Target, an RNA 2',3'-cyclic phosphodiesterase from Micromonosporaceae: MRLFVAIYPPDDVRKDLWQRLGPGRQGLTAIEKWHVTLAFLGEVSEECRPALEEALARVTVPRGRELRLRGGGDFGGRVIWAGVEGELGDLNEAVRAAARGVGVSPDGRPYTPHLTVSYASDDAVRQALDGYAGPSWTLGEIALVRVEPDGAYTTLRTW

Starting design, an 86-residue minibinder: SLADKLYERFVAKGGNVLDPRKFYKALFDAYEEVLKESGQPGKEPTKEQLKQAAKEVLEIYRNYDPEIPTAAILKNFLQALDEIMQ

The target site spans strand residues Arg2, Phe4, Phe40, Phe75 and Arg78, and loops carrying His35, Arg109 and Tyr119. The binder meets it mainly with helix 1, helix 3 and the loop after each. All structures and outcomes here are computed rather than measured, and real binding may differ. Each mutant is compared with its parent, the best design so far.

## Mutant 1

Q: Say whether mutating valine 11 to aspartate, asparagine 63 to tryptophan and isoleucine 68 to tyrosine raises predicted binding.

A: It doesn't; it lowers it sharply. In the parent, Val11 grazes target Arg78, the Asn63 backbone hydrogen-bonds to target Arg109, and Ile68 rests on target Tyr119. The larger rings may crowd the site, but the mutant has no reliable modelled placement to confirm this.

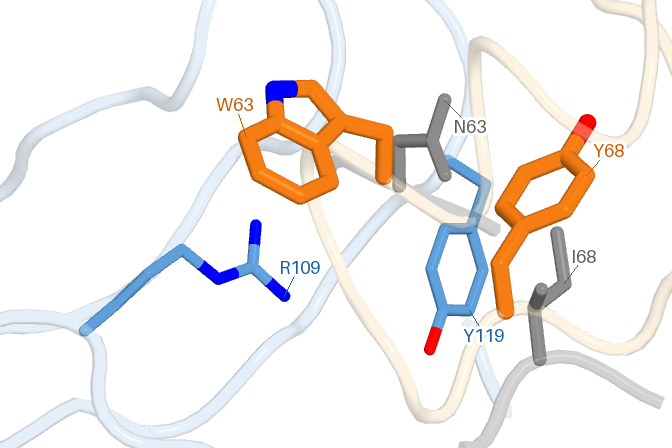
Isoleucine 68 to tyrosine and asparagine 63 to tryptophan, with old side chains gray, new ones orange, and target Arg109 and Tyr119 blue. Here and below, any dashes link polar atoms that lie close in one sampled model; a bond that most other predictions lack is treated as absent in the text.

## Mutant 2

Q: Is predicted binding worse or better with tyrosine 7 to leucine, leucine 18 to phenylalanine and glutamate 67 to aspartate?

A: Far worse. The parent's Tyr7 hydrogen-bonds to target Arg78, Leu18 touches target Thr29 and Tyr119, and Glu67 hydrogen-bonds to target His35 and Thr37. Aspartate keeps the charge with less reach, but without a dependable structure the cause stays open.

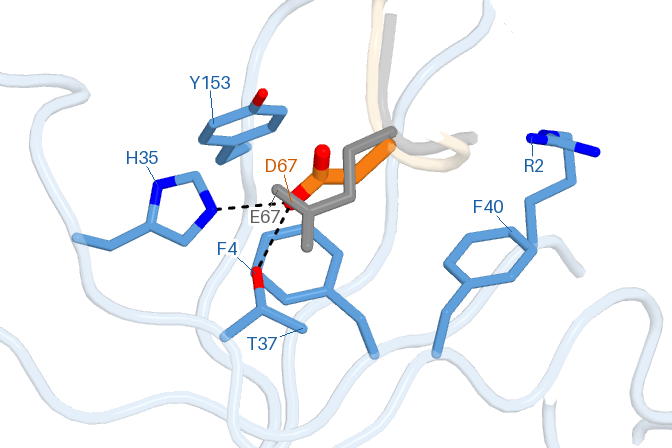
Glutamate 67 to aspartate, near target His35 and Thr37.

## Mutant 3

Q: Does the mutant with asparagine 16 to serine, leucine 18 to tryptophan and glutamate 67 to leucine show enhanced predicted affinity?

A: No, greatly diminished, and its placement is uncertain. All three are loop positions, with Asn16 lying against target Ala120 in the parent. Tryptophan may be too bulky for the space beside target Thr29 and Tyr119.

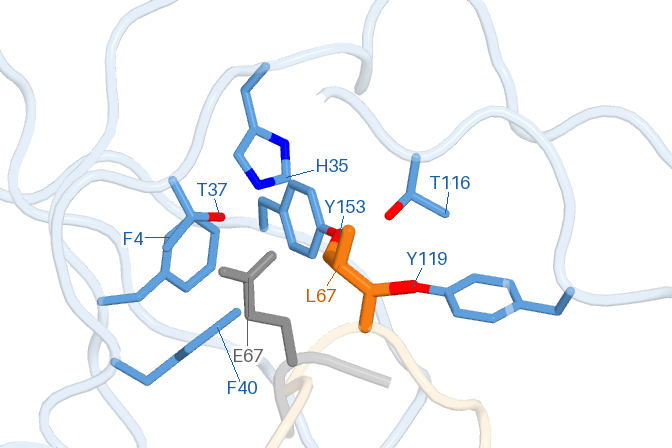
Glutamate 67 to leucine, near target Phe4, His35 and Phe40.

## Mutant 4

Q: Characterise the predicted outcome of leucine 18 to phenylalanine, tyrosine 64 to arginine and glutamate 67 to proline.

A: Severely impaired binding, with no trustworthy complex. The parent's Tyr64, at the end of helix 3, covers target Phe75 and Gly76. Arginine may suit that uncharged patch poorly, and proline could distort the binder's loop.

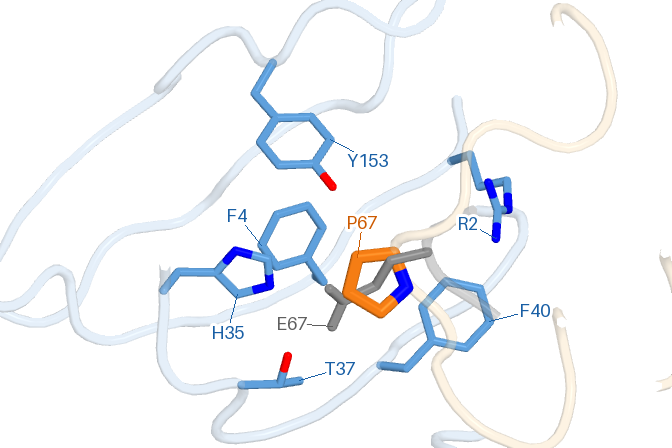
Glutamate 67 to proline, near target Phe4, Phe40 and Tyr153.

## Mutant 5

Q: Say whether mutating glutamate 8 to aspartate, asparagine 63 to phenylalanine and isoleucine 68 to leucine raises predicted binding.

A: It does, and this becomes the parent. Phe63 keeps the backbone hydrogen bond to target Arg109, while Leu68 keeps the one to target Arg2 and the packing against target Tyr119. Position 8 still makes no lasting contact. Elsewhere, binder Asn16 gains a hydrogen bond to the backbone of target Gly27, which may help; the mutated residues' own contacts don't explain the gain.

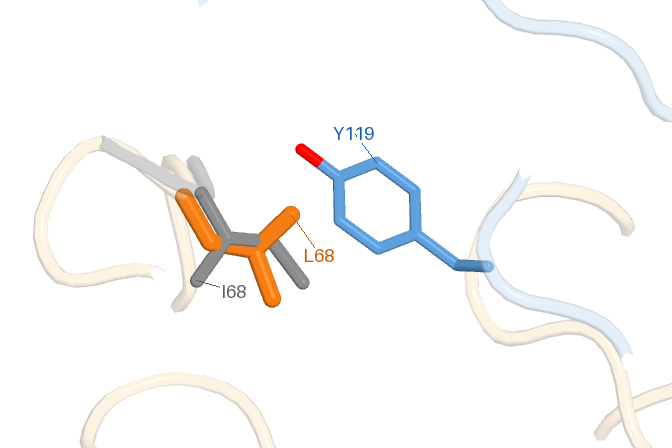
Isoleucine 68 to leucine, beside target Tyr119.

## Mutant 6

Q: Is modelled binding worse or better with asparagine 16 to isoleucine, tyrosine 64 to glutamate and proline 69 to glutamine?

A: Much worse, and the mutant cannot be placed reliably. Isoleucine cannot make Asn16's side-chain bond to target Gly27, glutamate lacks the ring that met target Phe75, and glutamine may loosen the loop beside target Gly151. Any of these could contribute.

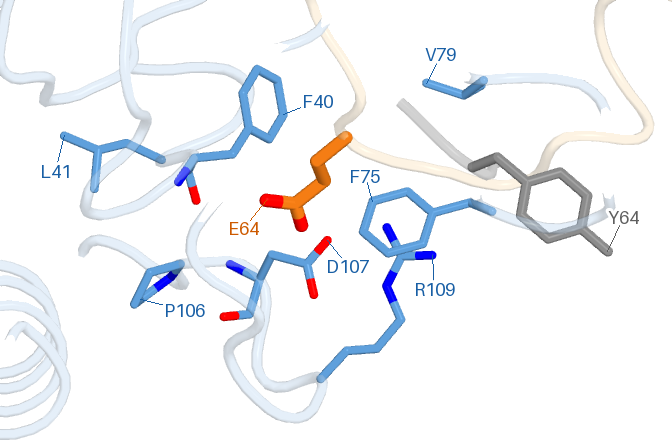
Tyrosine 64 to glutamate, overlaid on the parent's pose near target Phe75 and Asp107.

## Mutant 7

Q: Do tyrosine 64 to tryptophan, proline 66 to aspartate and proline 69 to leucine enhance expected affinity?

A: No, it is greatly diminished. The parent's Pro66 lies on target Phe40 and bonds through its backbone to target Arg2, while Pro69 meets target Gly151. Losing both prolines may leave the loop too flexible, though no convincing complex emerges to show it.

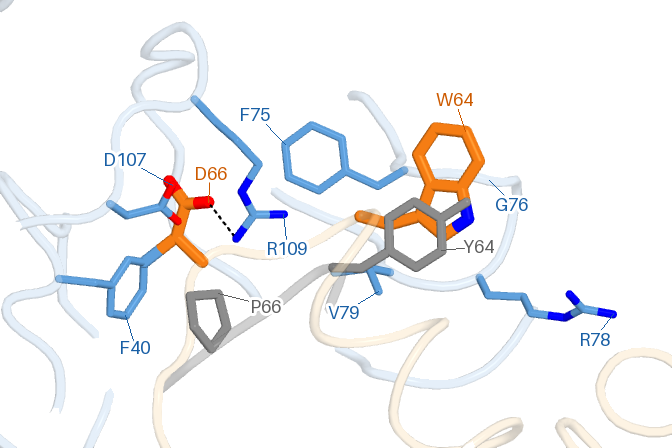
Tyrosine 64 to tryptophan and proline 66 to aspartate, near target Phe40 and Phe75.

## Mutant 8

Q: Characterise the predicted outcome of tyrosine 7 to alanine, leucine 18 to aspartate and glutamate 67 to serine.

A: Improved binding, and all three carry forward. Ala7 bonds to target Arg78 through its backbone, and binder Asp8 gains a salt bridge to the same arginine. Removing the tyrosine ring may let these opposite charges meet.

The gain comes despite several losses. Asp18 keeps target Tyr119 but leaves Thr29. Ser67 still touches target Phe4 and Phe40 but lacks the hydrogen bonds to His35 and Thr37, which therefore seem dispensable. Binder Tyr61 also loses its bond to the backbone of target Tyr119.

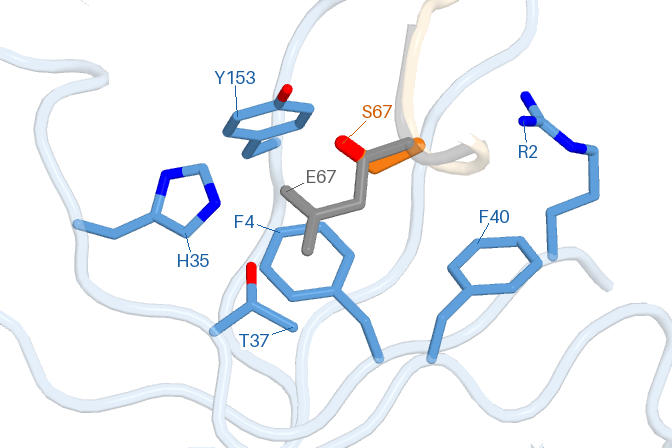
Glutamate 67 to serine, near target Phe4, His35, Thr37 and Phe40.

## Mutant 9

Q: Say whether mutating lysine 43 to alanine, alanine 71 to glutamate and leucine 78 to glutamate raises predicted binding.

A: It does, giving a new parent. Binder position 43 lies in a loop, and 71 and 78 in helix 4. None holds a target contact before or after, so contacts don't explain the result. Each mutation makes the binder more negative, which might suit this arginine-rich site.

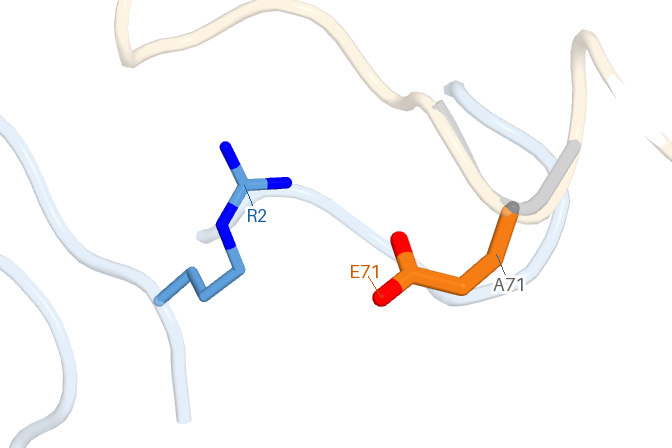
Alanine 71 to glutamate, shown with target Arg2.

## Mutant 10

Q: Is predicted binding worse or better with valine 11 to tryptophan, tyrosine 61 to methionine and alanine 72 to isoleucine?

A: Far worse, with no dependable bound structure. The parent's Val11 and Tyr61 both press against target Arg78, Tyr61 also meets target Tyr119, and Ala72 touches target Asp150. Added bulk at 11 or 72, or the missing ring at 61, could spoil that fit.

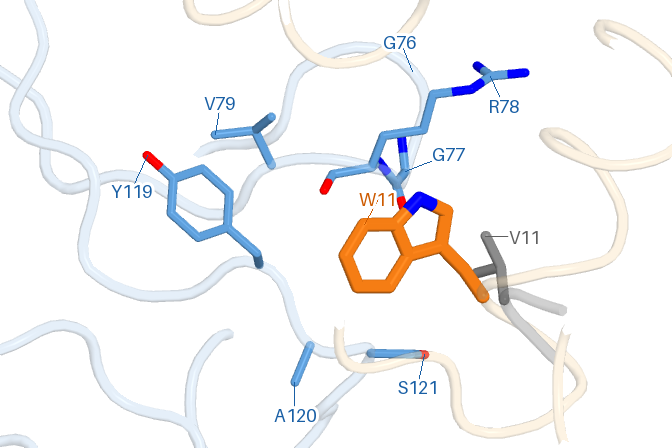
Valine 11 to tryptophan, near target Arg78 and Ser121.

## Mutant 11

Q: Do aspartate 8 to methionine, tyrosine 61 to tryptophan and phenylalanine 63 to aspartate enhance predicted affinity?

A: No, it is sharply diminished, and the new contacts are uncertain. Methionine cannot form Asp8's salt bridge with target Arg78. Tryptophan may also be too large where Tyr61 fitted against target Arg78 and Tyr119.

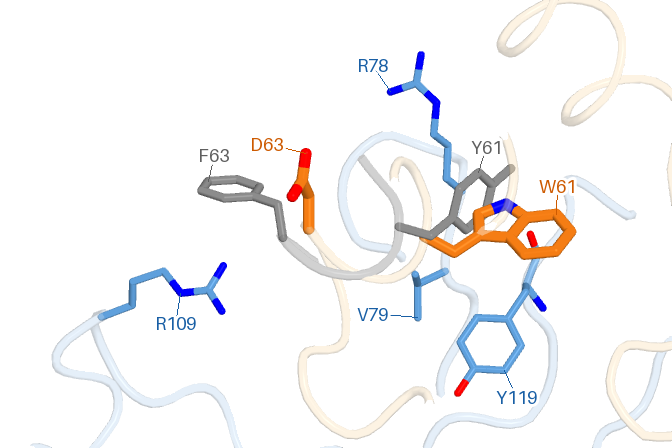
Tyrosine 61 to tryptophan and phenylalanine 63 to aspartate, with target Arg78, Arg109 and Tyr119.

## Mutant 12

Q: Characterise the computed outcome of asparagine 16 to leucine, isoleucine 60 to methionine and leucine 68 to histidine.

A: Heavily impaired binding, without a reliable placement. Leucine lacks the amide that bonded to target Gly27, methionine is more flexible than the isoleucine against target Arg78, and histidine brings polarity to a hydrophobic contact with target Tyr119. Each is a plausible cost.

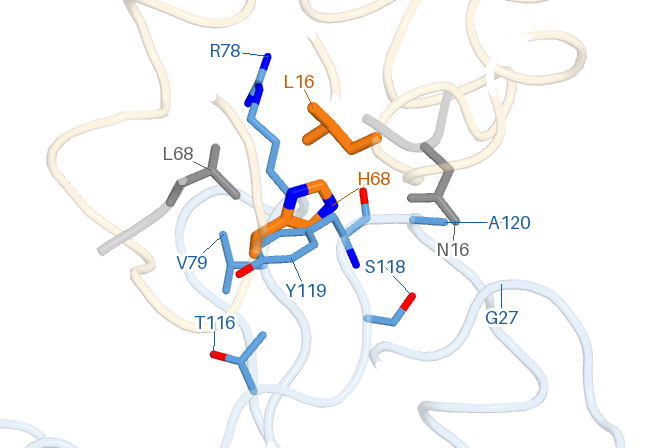
Asparagine 16 to leucine and leucine 68 to histidine, overlaid on the parent's pose near target Gly27 and Tyr119.

## Mutant 13

Q: Say whether mutating asparagine 16 to aspartate, tyrosine 64 to tryptophan and proline 66 to isoleucine raises predicted binding.

A: It doesn't; it lowers it greatly. Aspartate matches Asn16 in size, but its side chain cannot donate a hydrogen bond to target Gly27. Larger residues at 64 and 66 may also fit poorly on target Phe75 and Phe40, though the modelled complex is too uncertain to tell.

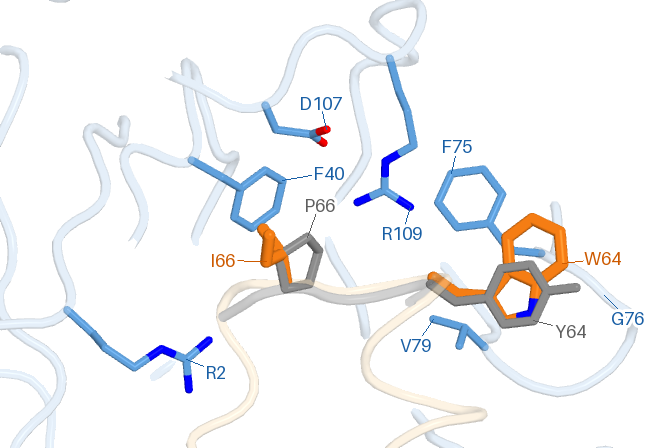
Tyrosine 64 to tryptophan and proline 66 to isoleucine, near target Arg2, Phe40 and Phe75.

## Mutant 14

Q: Is expected binding worse or better with aspartate 8 to glutamate, tyrosine 61 to leucine and phenylalanine 63 to isoleucine?

A: Much worse, and no clear binding arrangement emerges. The longer acid may misalign the salt bridge to target Arg78, and leucine lacks Tyr61's broad face against target Arg78 and Tyr119. Phe63 bonded through its backbone, so its side chain's role is unclear.

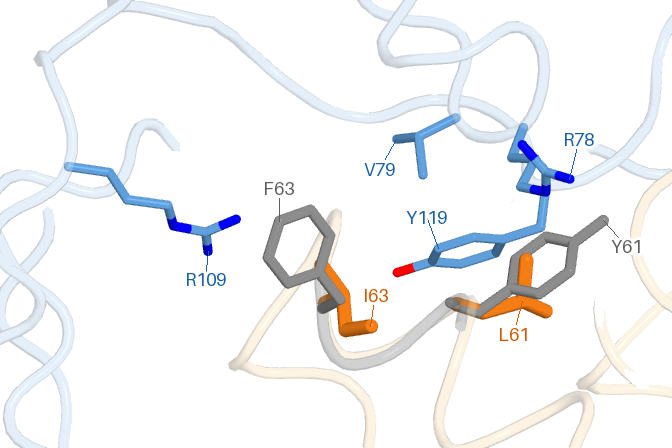
Tyrosine 61 to leucine and phenylalanine 63 to isoleucine, with target Arg78, Arg109 and Tyr119.

## Mutant 15

Q: Do aspartate 8 to glutamate, phenylalanine 63 to lysine and proline 66 to aspartate enhance predicted affinity?

A: No, it is greatly diminished. Glu8 only brushes target Arg78, and both the salt bridge and binder Ala7's backbone bond to that arginine disappear. Lys63 retains the backbone bond to target Arg109. Asp66 trades a backbone bond for a salt bridge with target Arg2, while binder Ser67 leaves target Phe40 and gains a backbone bond to target Tyr153. The new contacts apparently cannot offset the losses.

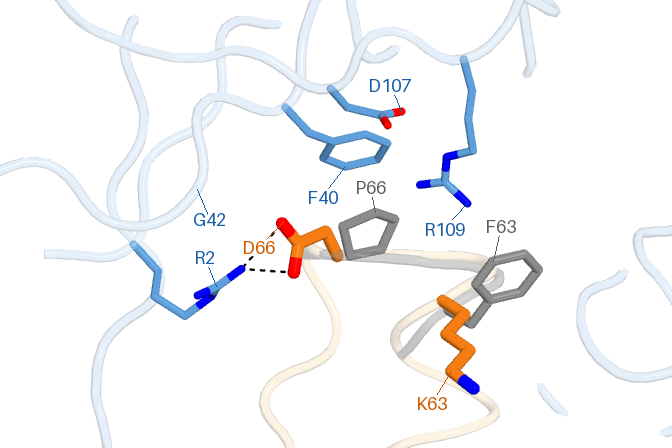
Proline 66 to aspartate and phenylalanine 63 to lysine, near target Arg2, Phe40 and Arg109.

## Mutant 16

Q: Characterise the predicted outcome of aspartate 8 to glutamate, aspartate 65 to isoleucine and leucine 68 to alanine.

A: Severely impaired binding. Glu8 again loses the salt bridge to target Arg78. Ile65 adds packing against target Phe75 and Val79 but gives up the hydrogen bond to Tyr119, and Ala68 loses the backbone bond to target Arg2. Binder Ala7 and Asn16 also lose their hydrogen bonds, although Tyr61 and Ser67 gain contacts. Extra hydrophobic packing seems a poor substitute for these polar links.

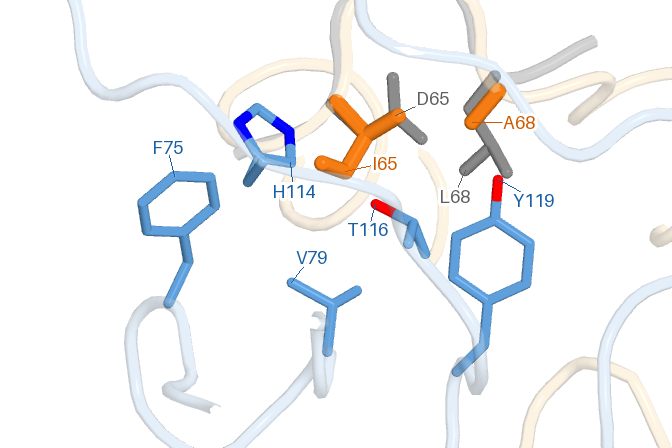
Aspartate 65 to isoleucine and leucine 68 to alanine, near target Phe75, Val79 and Tyr119.

## Mutant 17

Q: Say whether mutating valine 11 to leucine, tyrosine 61 to lysine and proline 66 to aspartate raises predicted binding.

A: It doesn't; it lowers it steeply, leaving no trustworthy placement. Lysine replaces a ring with a positive charge beside target Arg78, which may repel it. Aspartate also removes the rigid proline over target Phe40.

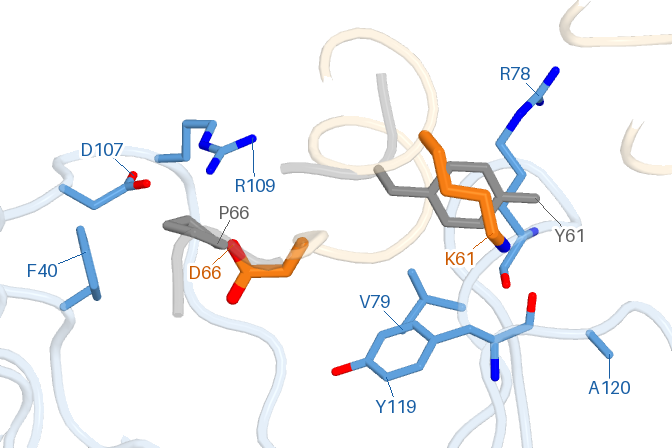
Proline 66 to aspartate and tyrosine 61 to lysine, overlaid on the parent's pose near target Phe40, Arg78 and Tyr119.

## The design and its target

The best design is mutant 9, which also carries the mutations of mutants 5 and 8 and is predicted to bind far better than the start, with a confidently modelled interface.

Its sequence: SLADKLADRFVAKGGNVDDPRKFYKALFDAYEEVLKESGQPGAEPTKEQLKQAAKEVLEIYRFYDPSLPTEAILKNFEQALDEIMQ

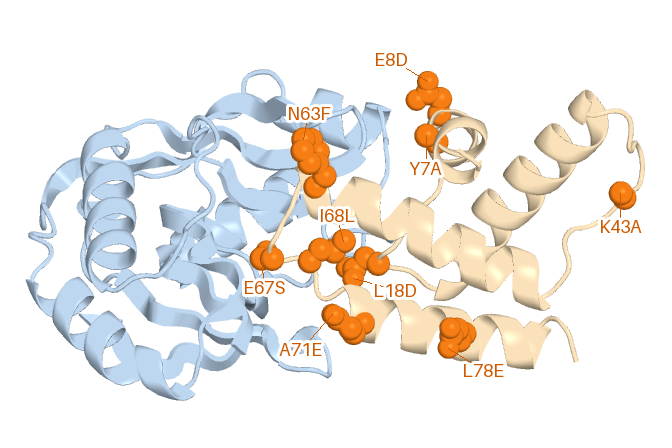
The final complex, with the target pale blue, the binder pale orange and side chains that differ from the start as orange spheres.

The predictions favor a binder that surrounds target Arg78 and Tyr119. At Arg78, that means a small residue at binder position 7, aspartate at 8, aliphatic Val11 and Ile60, and tyrosines at 61 and 64, the latter also covering target Phe75. At Tyr119, they favor a hydrogen bond from binder Asp65 and packing from Val17, Tyr61 and Leu68. Elsewhere they favor an amide at 16 for target Gly27, proline at 66 and a small serine at 67 over target Phe40, and possibly more negative charge outside the interface.

They disfavor mutants that lengthen binder Asp8, replace Asn16, Tyr61, Tyr64 or the prolines at 66 and 69, or put aromatic rings at 11, 18 or 68. Because every mutation was tested alongside others, each of these preferences remains an inference.